# Mutations in a nanobody against UPF0102 protein Sden_0272

The target is UPF0102 protein Sden_0272 from *Shewanella denitrificans*.

Target sequence: MTTGQEAEQLARTYLEKQGLEYVAHNVRYPFGELDLVMRHQDFWVFVEVKFRTNTQFGGALQAIRPKQIQRIRKAANHYLQLNKINAPCRFDVLAIDGLQINWLQGCF

Starting nanobody: QVQLVESGGGLVQAGGSLRLSCAASGFTFPIVAMAWYRQAPGKEREWVAAIFFFVDETKYADSVKGRFTISRDNAKNTVYLQMNSLKPEDTAVYYCYVLSLDEYWGQGTQVTVSA

The predicted pose of the binder on its target:
Amino acid sequence: MTTGQEAEQLARTYLEKQGLEYVAHNVRYPFGELDLVMRHQDFWVFVEVKFRTNTQFGGALQAIRPKQIQRIRKAANHYLQLNKINAPCRFDVLAIDGLQINWLQGCF
Amino acid sequence: QVQLVESGGGLVQAGGSLRLSCAASGFTFPIVAMAWYRQAPGKEREWVAAIFFFVDETKYADSVKGRFTISRDNAKNTVYLQMNSLKPEDTAVYYCYVLSLDEYWGQGTQVTVSA
């Protein structure tokens, strides 16, 4: 029962309503972690969940830092290898940003 | 069926107080935040205050800081806006807003502050 768990549960439910299939959450390795692992048709979708309490409308989502992107990519590659998955993948961000939810598909 | 019921609006003299309530029901998913917006005649709707459920944090527009307080009860179904030291410029329709999987708006309650 943490803020991260609540945000991730909301993100999962949001994406399921958009037609994505849940696979796993909170996949951790020493070199990186994956918040949500989802599927859509033949794609494996790795979703980073962000939450902040910006109170102004139109708050811009900040770009994910390159270091974090690299860690997510490493974790995703490892996940795909361990599960012997030979299929396309993409990286999404689901941002709960102040009073808005923004789903950024394929943003890295 | 999601429902938002606002109450507590009315006519009050400048310097007075009102307490608005918003009862939220029918939500089957977690509520991220509840907020109050207001719209005066001829103006755009503006944000007033918000309470974020995941972090138990409150935020206010500069124009109401120190005068308005947003809160919720322990049952998490009702949010209040305590409005003190009211000014004529606070006259507006006040709308309850809920962010969950979607955005939900109340019907609005009129607040009129007379000089």

No laboratory binding measurement enters this document: the structures and the effects on binding are all predicted.

## 1. Tyr97 to Arg

The first mutation replaces Tyr97 in CDR3 of the nanobody (residues are counted straight along each chain, not by an antibody scheme). In the starting design, its side chain hydrogen-bonds to the backbone of the target's Leu99 and packs against that same leucine. With arginine here, the nanobody is far less likely to bind, by the model, so the starting design remains the running best. The model no longer places residue 97 reliably, which leaves no new contacts to compare. A likely reason is that a charged, non-aromatic side chain is a poor substitute for tyrosine beside an apolar leucine.

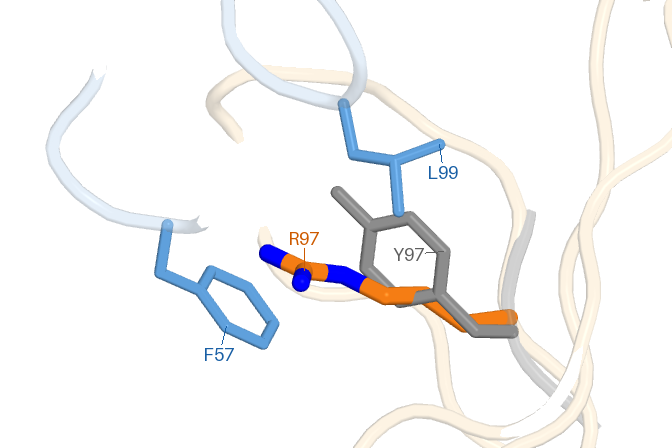
Close-up of Tyr97 to Arg, laid onto the earlier design's pose, with the old side chain gray, the new one orange and the target's Phe57 and Leu99 blue. Each close-up shows one of several predicted models, with close polar atoms joined by dashes; only those that persist from model to model count as bonds in the text.

## 2. Glu57 to Asp

Glu57 lies in CDR2, where it hydrogen-bonds to the target's Thr53. The mutation to aspartate keeps the acid but shortens the side chain. It is predicted to leave binding about where it was, and the running best is unchanged. Asp57 still hydrogen-bonds to Thr53, which suggests that the retained acid matters more here than the lost length.

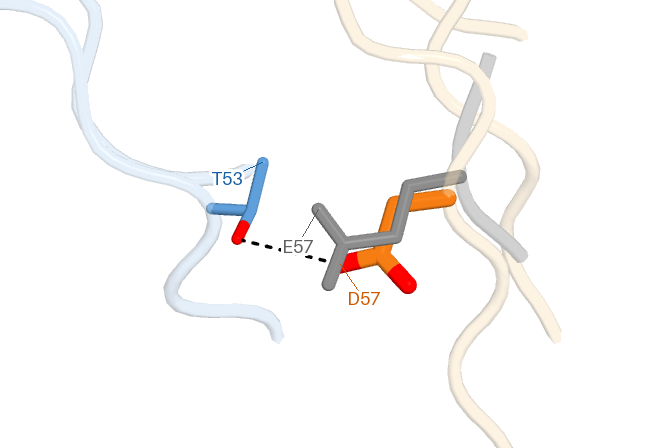
Close-up of Glu57 to Asp beside the target's Thr53.

## 3. Glu57 to Tyr

The same position now receives a large aromatic residue in place of the glutamate that hydrogen-bonds to the target's Thr53. This mutation is predicted to impair binding severely, and Glu57 stays in the running best. No dependable position emerges for Tyr57. The likely problem is the loss of the acid, perhaps made worse by the added bulk.

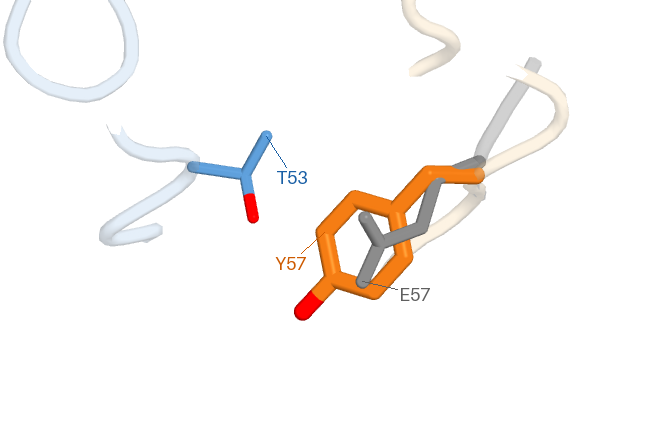
Close-up of Glu57 to Tyr, laid onto the earlier design's pose, beside the target's Thr53.

## 4. Leu101 to Pro

Leu101, in CDR3, packs on the target's Leu10, Thr13, Tyr14 and Lys17, all on one helix. The mutation puts a proline in its place. By the model, the variant is much less likely to bind than the running best, which therefore keeps leucine. The contacts of Pro101 cannot be read with confidence. Proline is apolar too, so the likelier cause is its rigid ring, which restricts the shapes the loop can take.

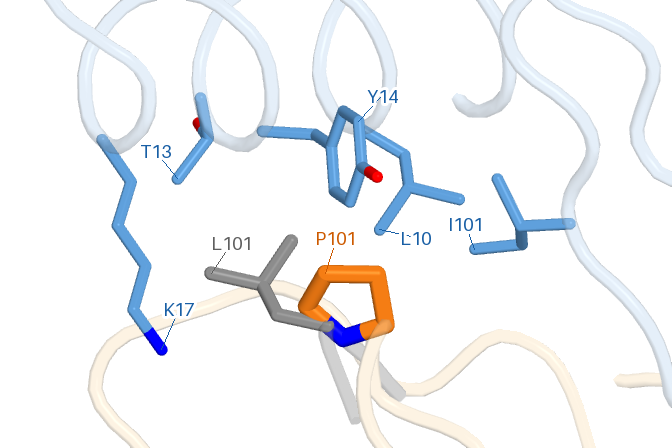
Close-up of Leu101 to Pro near the target's Leu10, Thr13, Tyr14, Lys17 and Ile101.

## 5. Phe52 to Gln

Phe52 sits in CDR2 and packs on the target's Thr53, Gly98 and Leu99. Glutamine replaces its aromatic ring with a polar amide. Predicted binding suffers a large loss, and the mutation is not carried forward. The model offers no trustworthy arrangement for Gln52. The probable reason is that a polar, non-aromatic side chain packs less favorably against this partly apolar surface.

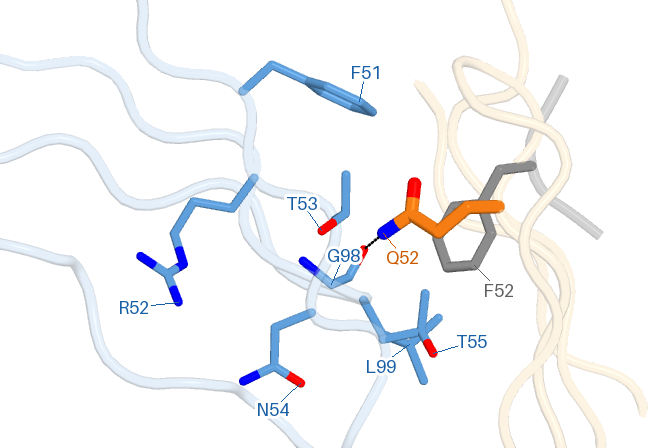
Close-up of Phe52 to Gln with the target's Phe51, Arg52, Thr53, Asn54, Thr55, Gly98 and Leu99.

## 6. Phe52 to Tyr, Phe54 to Leu, Leu99 to Met and Glu103 to Leu

Four mutations arrive together in this round. Phe52 packs on the target's Thr53, Gly98 and Leu99. Phe54, also in CDR2, packs on Glu6, Ala7 and Phe51 of the target, while its backbone hydrogen-bonds to Thr3. In CDR3, the nanobody's Leu99 packs on the target's Leu99, Gln100 and Ile101, and Glu103 has only slight contact with the target's Leu99 and Gln100. The combination is far less likely to bind, by the model, and the running best stands. None of the four new residues has a reliable placement. Because they were changed together, the loss cannot be assigned to any one of them.

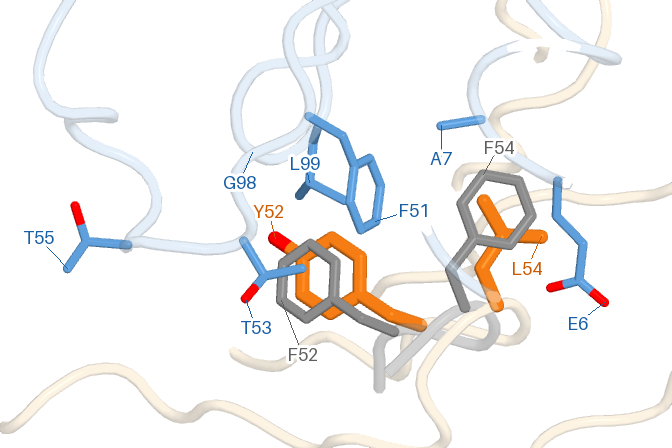
Close-up of Phe54 to Leu and Phe52 to Tyr with the target's Glu6, Ala7, Phe51, Thr53, Thr55, Gly98 and Leu99.

## 7. Lys59 to Gln

Lys59, near the end of CDR2, packs on the target's Thr55. Glutamine is shorter and carries no charge. The mutation is predicted to impair binding by a wide margin, so lysine is retained. Where Gln59 would sit remains unclear. One packing contact with a threonine does not explain so large an effect.

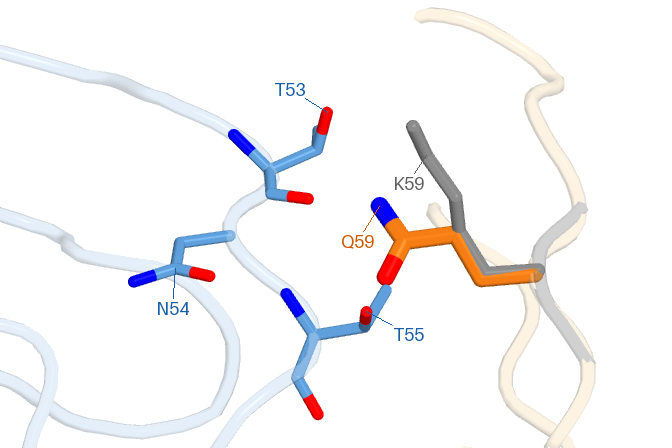
Close-up of Lys59 to Gln, laid onto the earlier design's pose, with the target's Thr53, Asn54 and Thr55.

## 8. Phe29 to Leu

In CDR1, Phe29 packs on the target's Thr13. Leucine keeps the side chain apolar but removes the aromatic ring. This variant is less likely to bind, by the model, and the running best does not change. Leu29 still packs on Thr13. Elsewhere, Pro30 gains packing on the target's Glu6 and Phe54 gains packing on Thr3, whereas Trp47 and Lys59 lose Thr55 and Val55 loses Thr3. With contacts both gained and lost, the cause remains open.

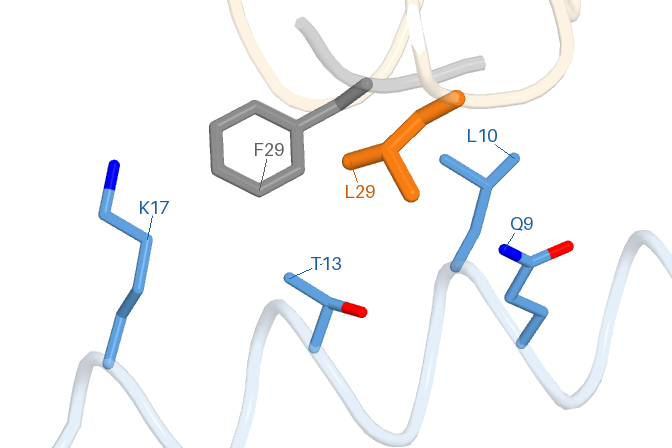
Close-up of Phe29 to Leu with the target's Gln9, Leu10, Thr13 and Lys17.

## 9. Phe52 to Leu

Phe52, which packs on the target's Thr53, Gly98 and Leu99, is now mutated to leucine. The change is predicted to impair binding, though less drastically than glutamine did at this position, and phenylalanine stays. Leu52 has no dependable placement. Leucine remains apolar but is smaller and not aromatic, so reduced packing is a reasonable inference.

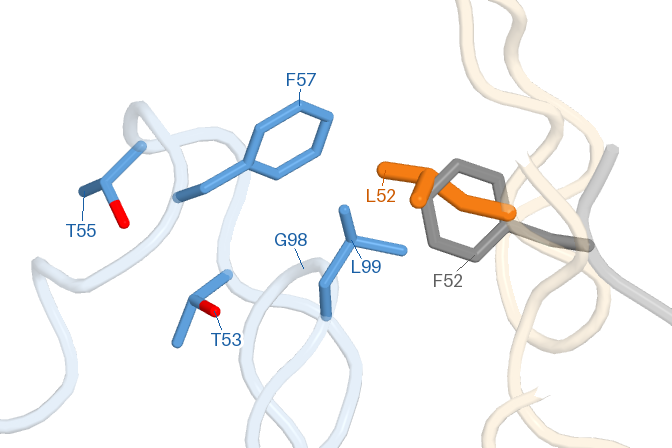
Close-up of Phe52 to Leu with the target's Thr53, Thr55, Phe57, Gly98 and Leu99.

## 10. Phe29 to Arg

This round returns to Phe29 and its packing on the target's Thr13, this time introducing a long, positively charged side chain. The variant is far less likely to bind, by the model, and is set aside. Arg29 cannot be positioned with confidence. The added charge may be what this spot tolerates poorly, particularly with the target's Lys17 in the same region.

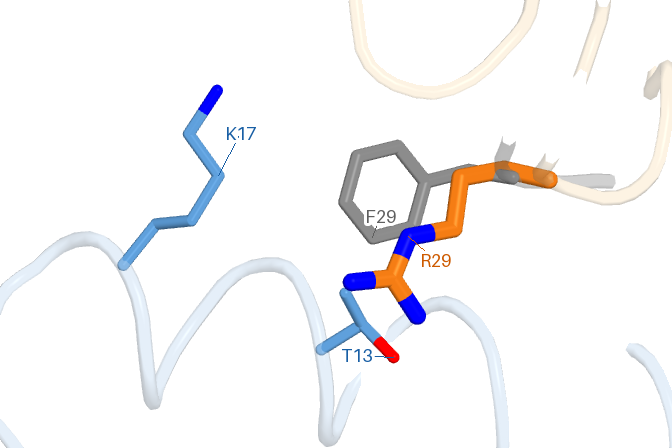
Close-up of Phe29 to Arg with the target's Thr13 and Lys17.

## 11. Glu57 to Leu

Glu57 is tested once more, with its hydrogen bond to the target's Thr53 still in place in the running best. Leucine is of moderate size but wholly apolar. Predicted binding falls sharply, and glutamate is kept. The pose around Leu57 is not reliable. Leucine cannot replace the hydrogen bond through its side chain, which probably accounts for at least part of the loss.

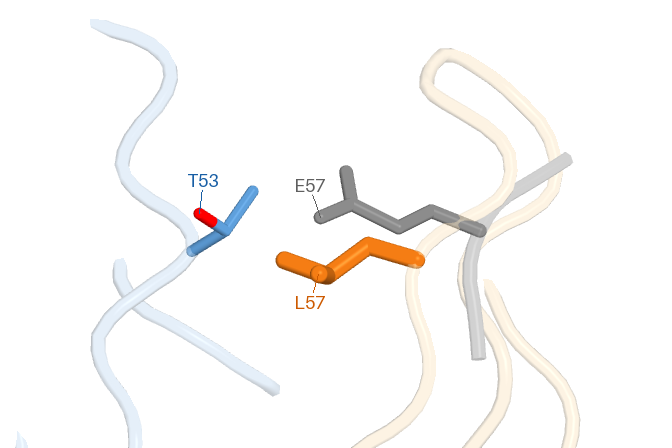
Close-up of Glu57 to Leu beside the target's Thr53.

## 12. Val32 to Leu, Val55 to Ala, Tyr97 to Phe and Leu101 to Ile

Four conservative mutations are combined here. Val32 in CDR1 packs on the target's Leu10 and Ile96, and Val55 in CDR2 on Thr3 and Phe51. Tyr97 hydrogen-bonds to the backbone of the target's Leu99 and packs on it, while Leu101 packs on Leu10, Thr13, Tyr14 and Lys17. Together, the changes are predicted to impair binding severely, and none is adopted. The model reaches no firm placement for any of the new residues. Phenylalanine lacks the hydroxyl through which Tyr97 can hydrogen-bond, but the round does not show how much that contributes.

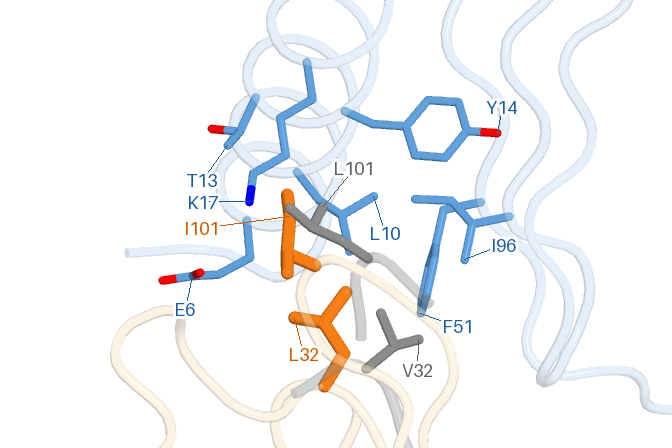
Close-up of Leu101 to Ile and Val32 to Leu with the target's Glu6, Leu10, Thr13, Tyr14, Lys17, Phe51 and Ile96.

## 13. Val55 to Thr

Val55 packs on the target's Thr3 and Phe51. Threonine is close to valine in size but brings a hydroxyl group. Despite that resemblance, the variant is much less likely to bind, by the model, and valine remains in the running best. Thr55 is left without a trustworthy pose. Its greater polarity may suit the contact with Phe51 less well, although the size of the effect is not fully explained.

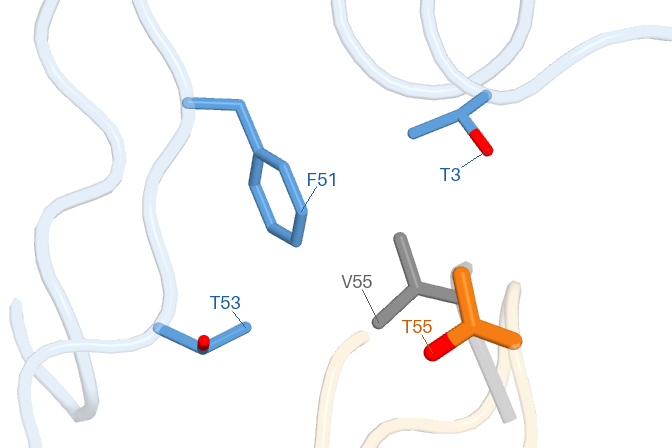
Close-up of Val55 to Thr, laid onto the earlier design's pose, with the target's Thr3, Phe51 and Thr53.

## 14. Phe54 to Trp

Phe54 packs on the target's Glu6, Ala7 and Phe51, and its backbone hydrogen-bonds to Thr3. Tryptophan enlarges the aromatic surface. This mutation is predicted to improve binding, and Trp54 enters the running best. The new side chain packs on Glu6, Ala7, Leu10, Phe51 and Ile96, but the backbone hydrogen bond to Thr3 is no longer seen. Lys59 gains Thr53, while Val32 and Leu101 lose Leu10 and Val55 loses Phe51. The broader aromatic packing probably outweighs these losses.

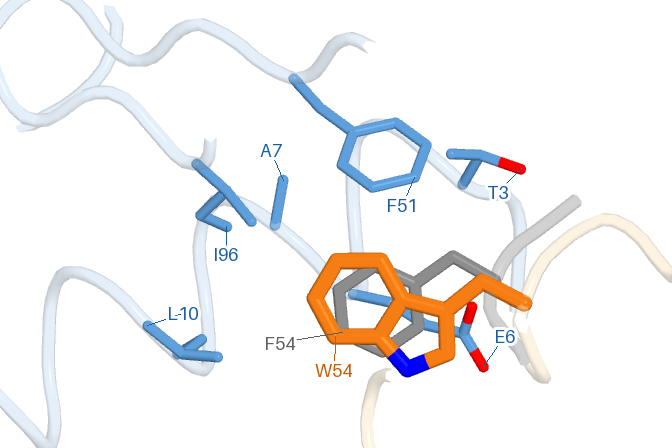
Close-up of Phe54 to Trp with the target's Thr3, Glu6, Ala7, Leu10, Phe51 and Ile96.

## 15. Phe29 to Trp

In the running best, which now has Trp54, Phe29 packs on the target's Gln9, Leu10 and Thr13. Here it too is exchanged for tryptophan. The model sees essentially no difference in binding, and phenylalanine is kept. Trp29 packs on the same three residues, so the larger ring reaches no additional part of the target, in keeping with the neutral result.

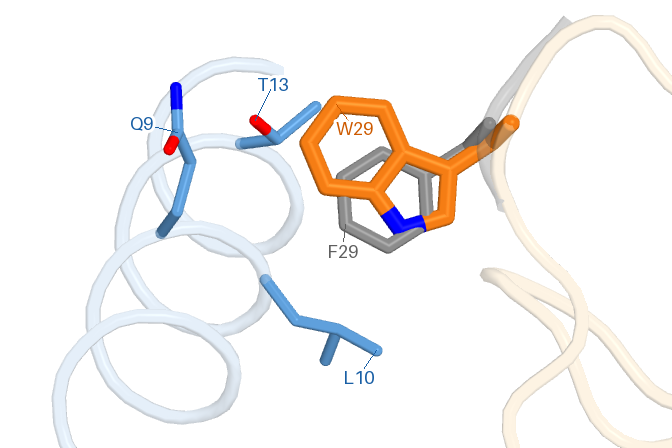
Close-up of Phe29 to Trp with the target's Gln9, Leu10 and Thr13.

## 16. Ala50 to Tyr

Ala50 is a small CDR2 residue that packs on the target's Leu99. Tyrosine is much larger. The mutation is predicted to impair binding heavily, and alanine stays. Tyr50 receives no reliable position. Its bulk is the likeliest difficulty where a small side chain already meets the target.

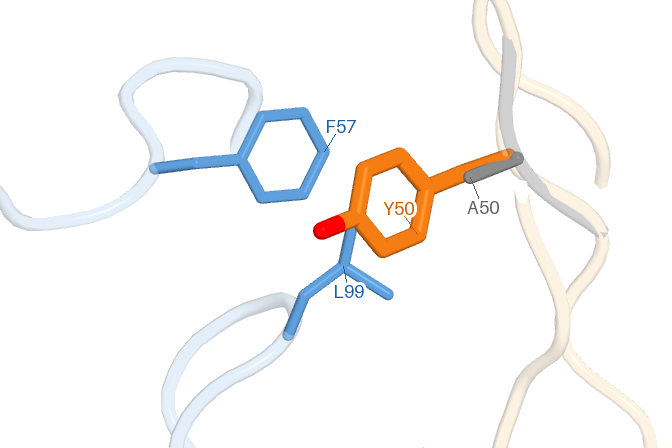
Close-up of Ala50 to Tyr, laid onto the earlier design's pose, with the target's Phe57 and Leu99.

## 17. Pro30 to Gly, Phe52 to Trp, Leu101 to Val and Glu103 to Lys

Another four mutations are made at once. Pro30 in CDR1 has no lasting contact with the target. Phe52 packs on the target's Thr53, Phe57, Gly98 and Leu99, Leu101 packs on Thr13 and Tyr14, and Glu103 makes only marginal contact with Leu99 and Gln100. The combined variant is more likely to bind, by the model, and all four changes join the running best. Trp52 adds packing on Phe51 and a hydrogen bond to the backbone of Gly98. Val101 keeps its contacts and adds Lys17. Gly30 and Lys103 make no steady contact, and Lys59 loses Thr53. Trp52 shows the clearest gain in contacts, but the improvement belongs to the set.

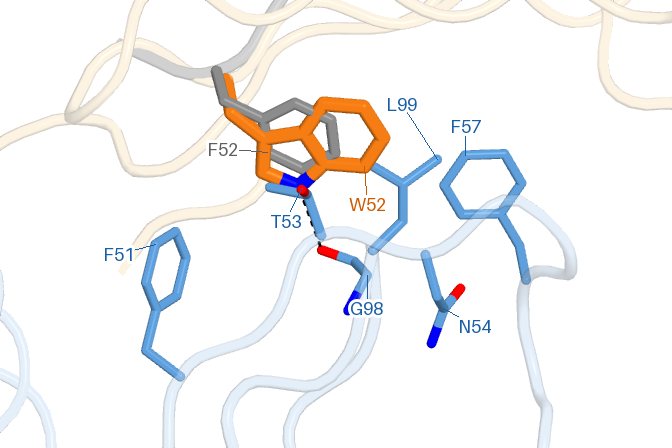
Close-up of Phe52 to Trp with the target's Phe51, Thr53, Asn54, Phe57, Gly98 and Leu99.

## 18. Phe29 to Gly

Phe29 packs on the target's Gln9 and Leu10 in the current running best. Glycine removes the whole side chain. The variant is predicted to improve binding, and Gly29 is carried forward. It has no steady contact with the target, so the contacts do not explain the gain.

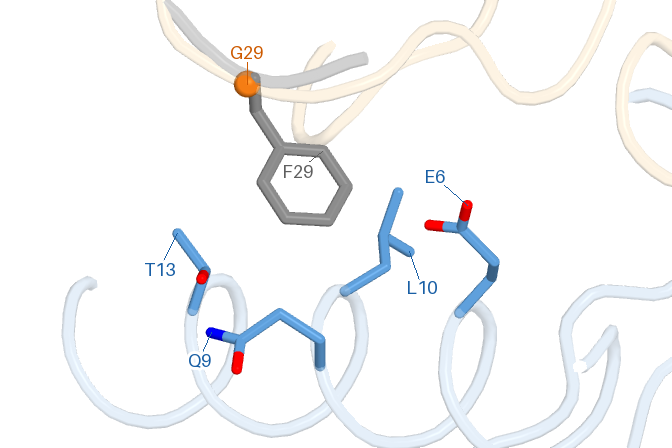
Close-up of Phe29 to Gly with the target's Glu6, Gln9, Leu10 and Thr13.

## The final design

The last running best is the overall best, and by the model it is far more likely to bind than the starting nanobody. It carries Gly29, Gly30, Trp52, Trp54, Val101 and Lys103.

Final nanobody: QVQLVESGGGLVQAGGSLRLSCAASGFTGGIVAMAWYRQAPGKEREWVAAIWFWVDETKYADSVKGRFTISRDNAKNTVYLQMNSLKPEDTAVYYCYVLSVDKYWGQGTQVTVSA

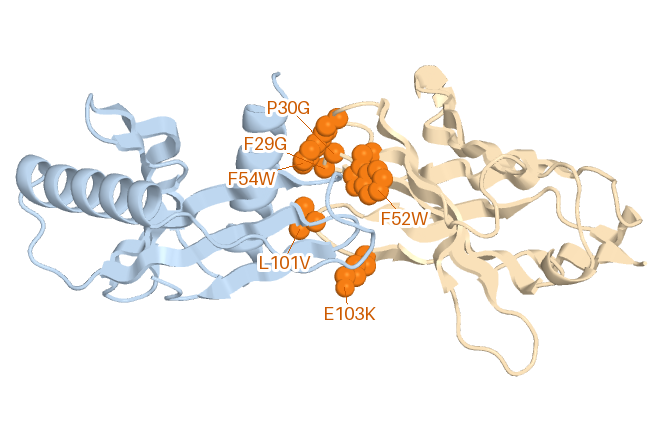
The whole final complex, with the target pale blue, the nanobody pale orange and the side chains that differ from the start shown as orange spheres.

## What this target wants from a binder

The predictions favor broad aromatic side chains in CDR2. Trp54 covers the target's Thr3, Glu6, Ala7, Leu10, Phe51 and Ile96, and its benefit is shown on its own. Trp52 covers Phe51, Thr53, Gly98 and Leu99, though it was tested only in a group. At position 52, glutamine and leucine both do worse than phenylalanine.

Around these rings, the needs are more specific. Position 57 favors an acid that can hydrogen-bond to the target's Thr53, and position 59 favors lysine over glutamine. Position 50 favors small alanine over tyrosine, and position 55 favors valine over threonine. In CDR3, Tyr97 both packs on the target's Leu99 and hydrogen-bonds to its backbone; arginine is a poor replacement. Position 101 calls for an apolar side chain against the target's helix, but not proline. Valine is accepted there within a successful group, while isoleucine appears only in an unsuccessful one.

Position 29 warns against judging a residue by its contacts alone. Leucine and arginine weaken predicted binding in the starting design, tryptophan is neutral once Trp54 is present, and glycine helps in the later design despite touching nothing. The advice is therefore to build on the CDR2 aromatics, preserve the polar contacts of Glu57 and Tyr97, avoid bulk at position 50, and retest peripheral positions as the design changes.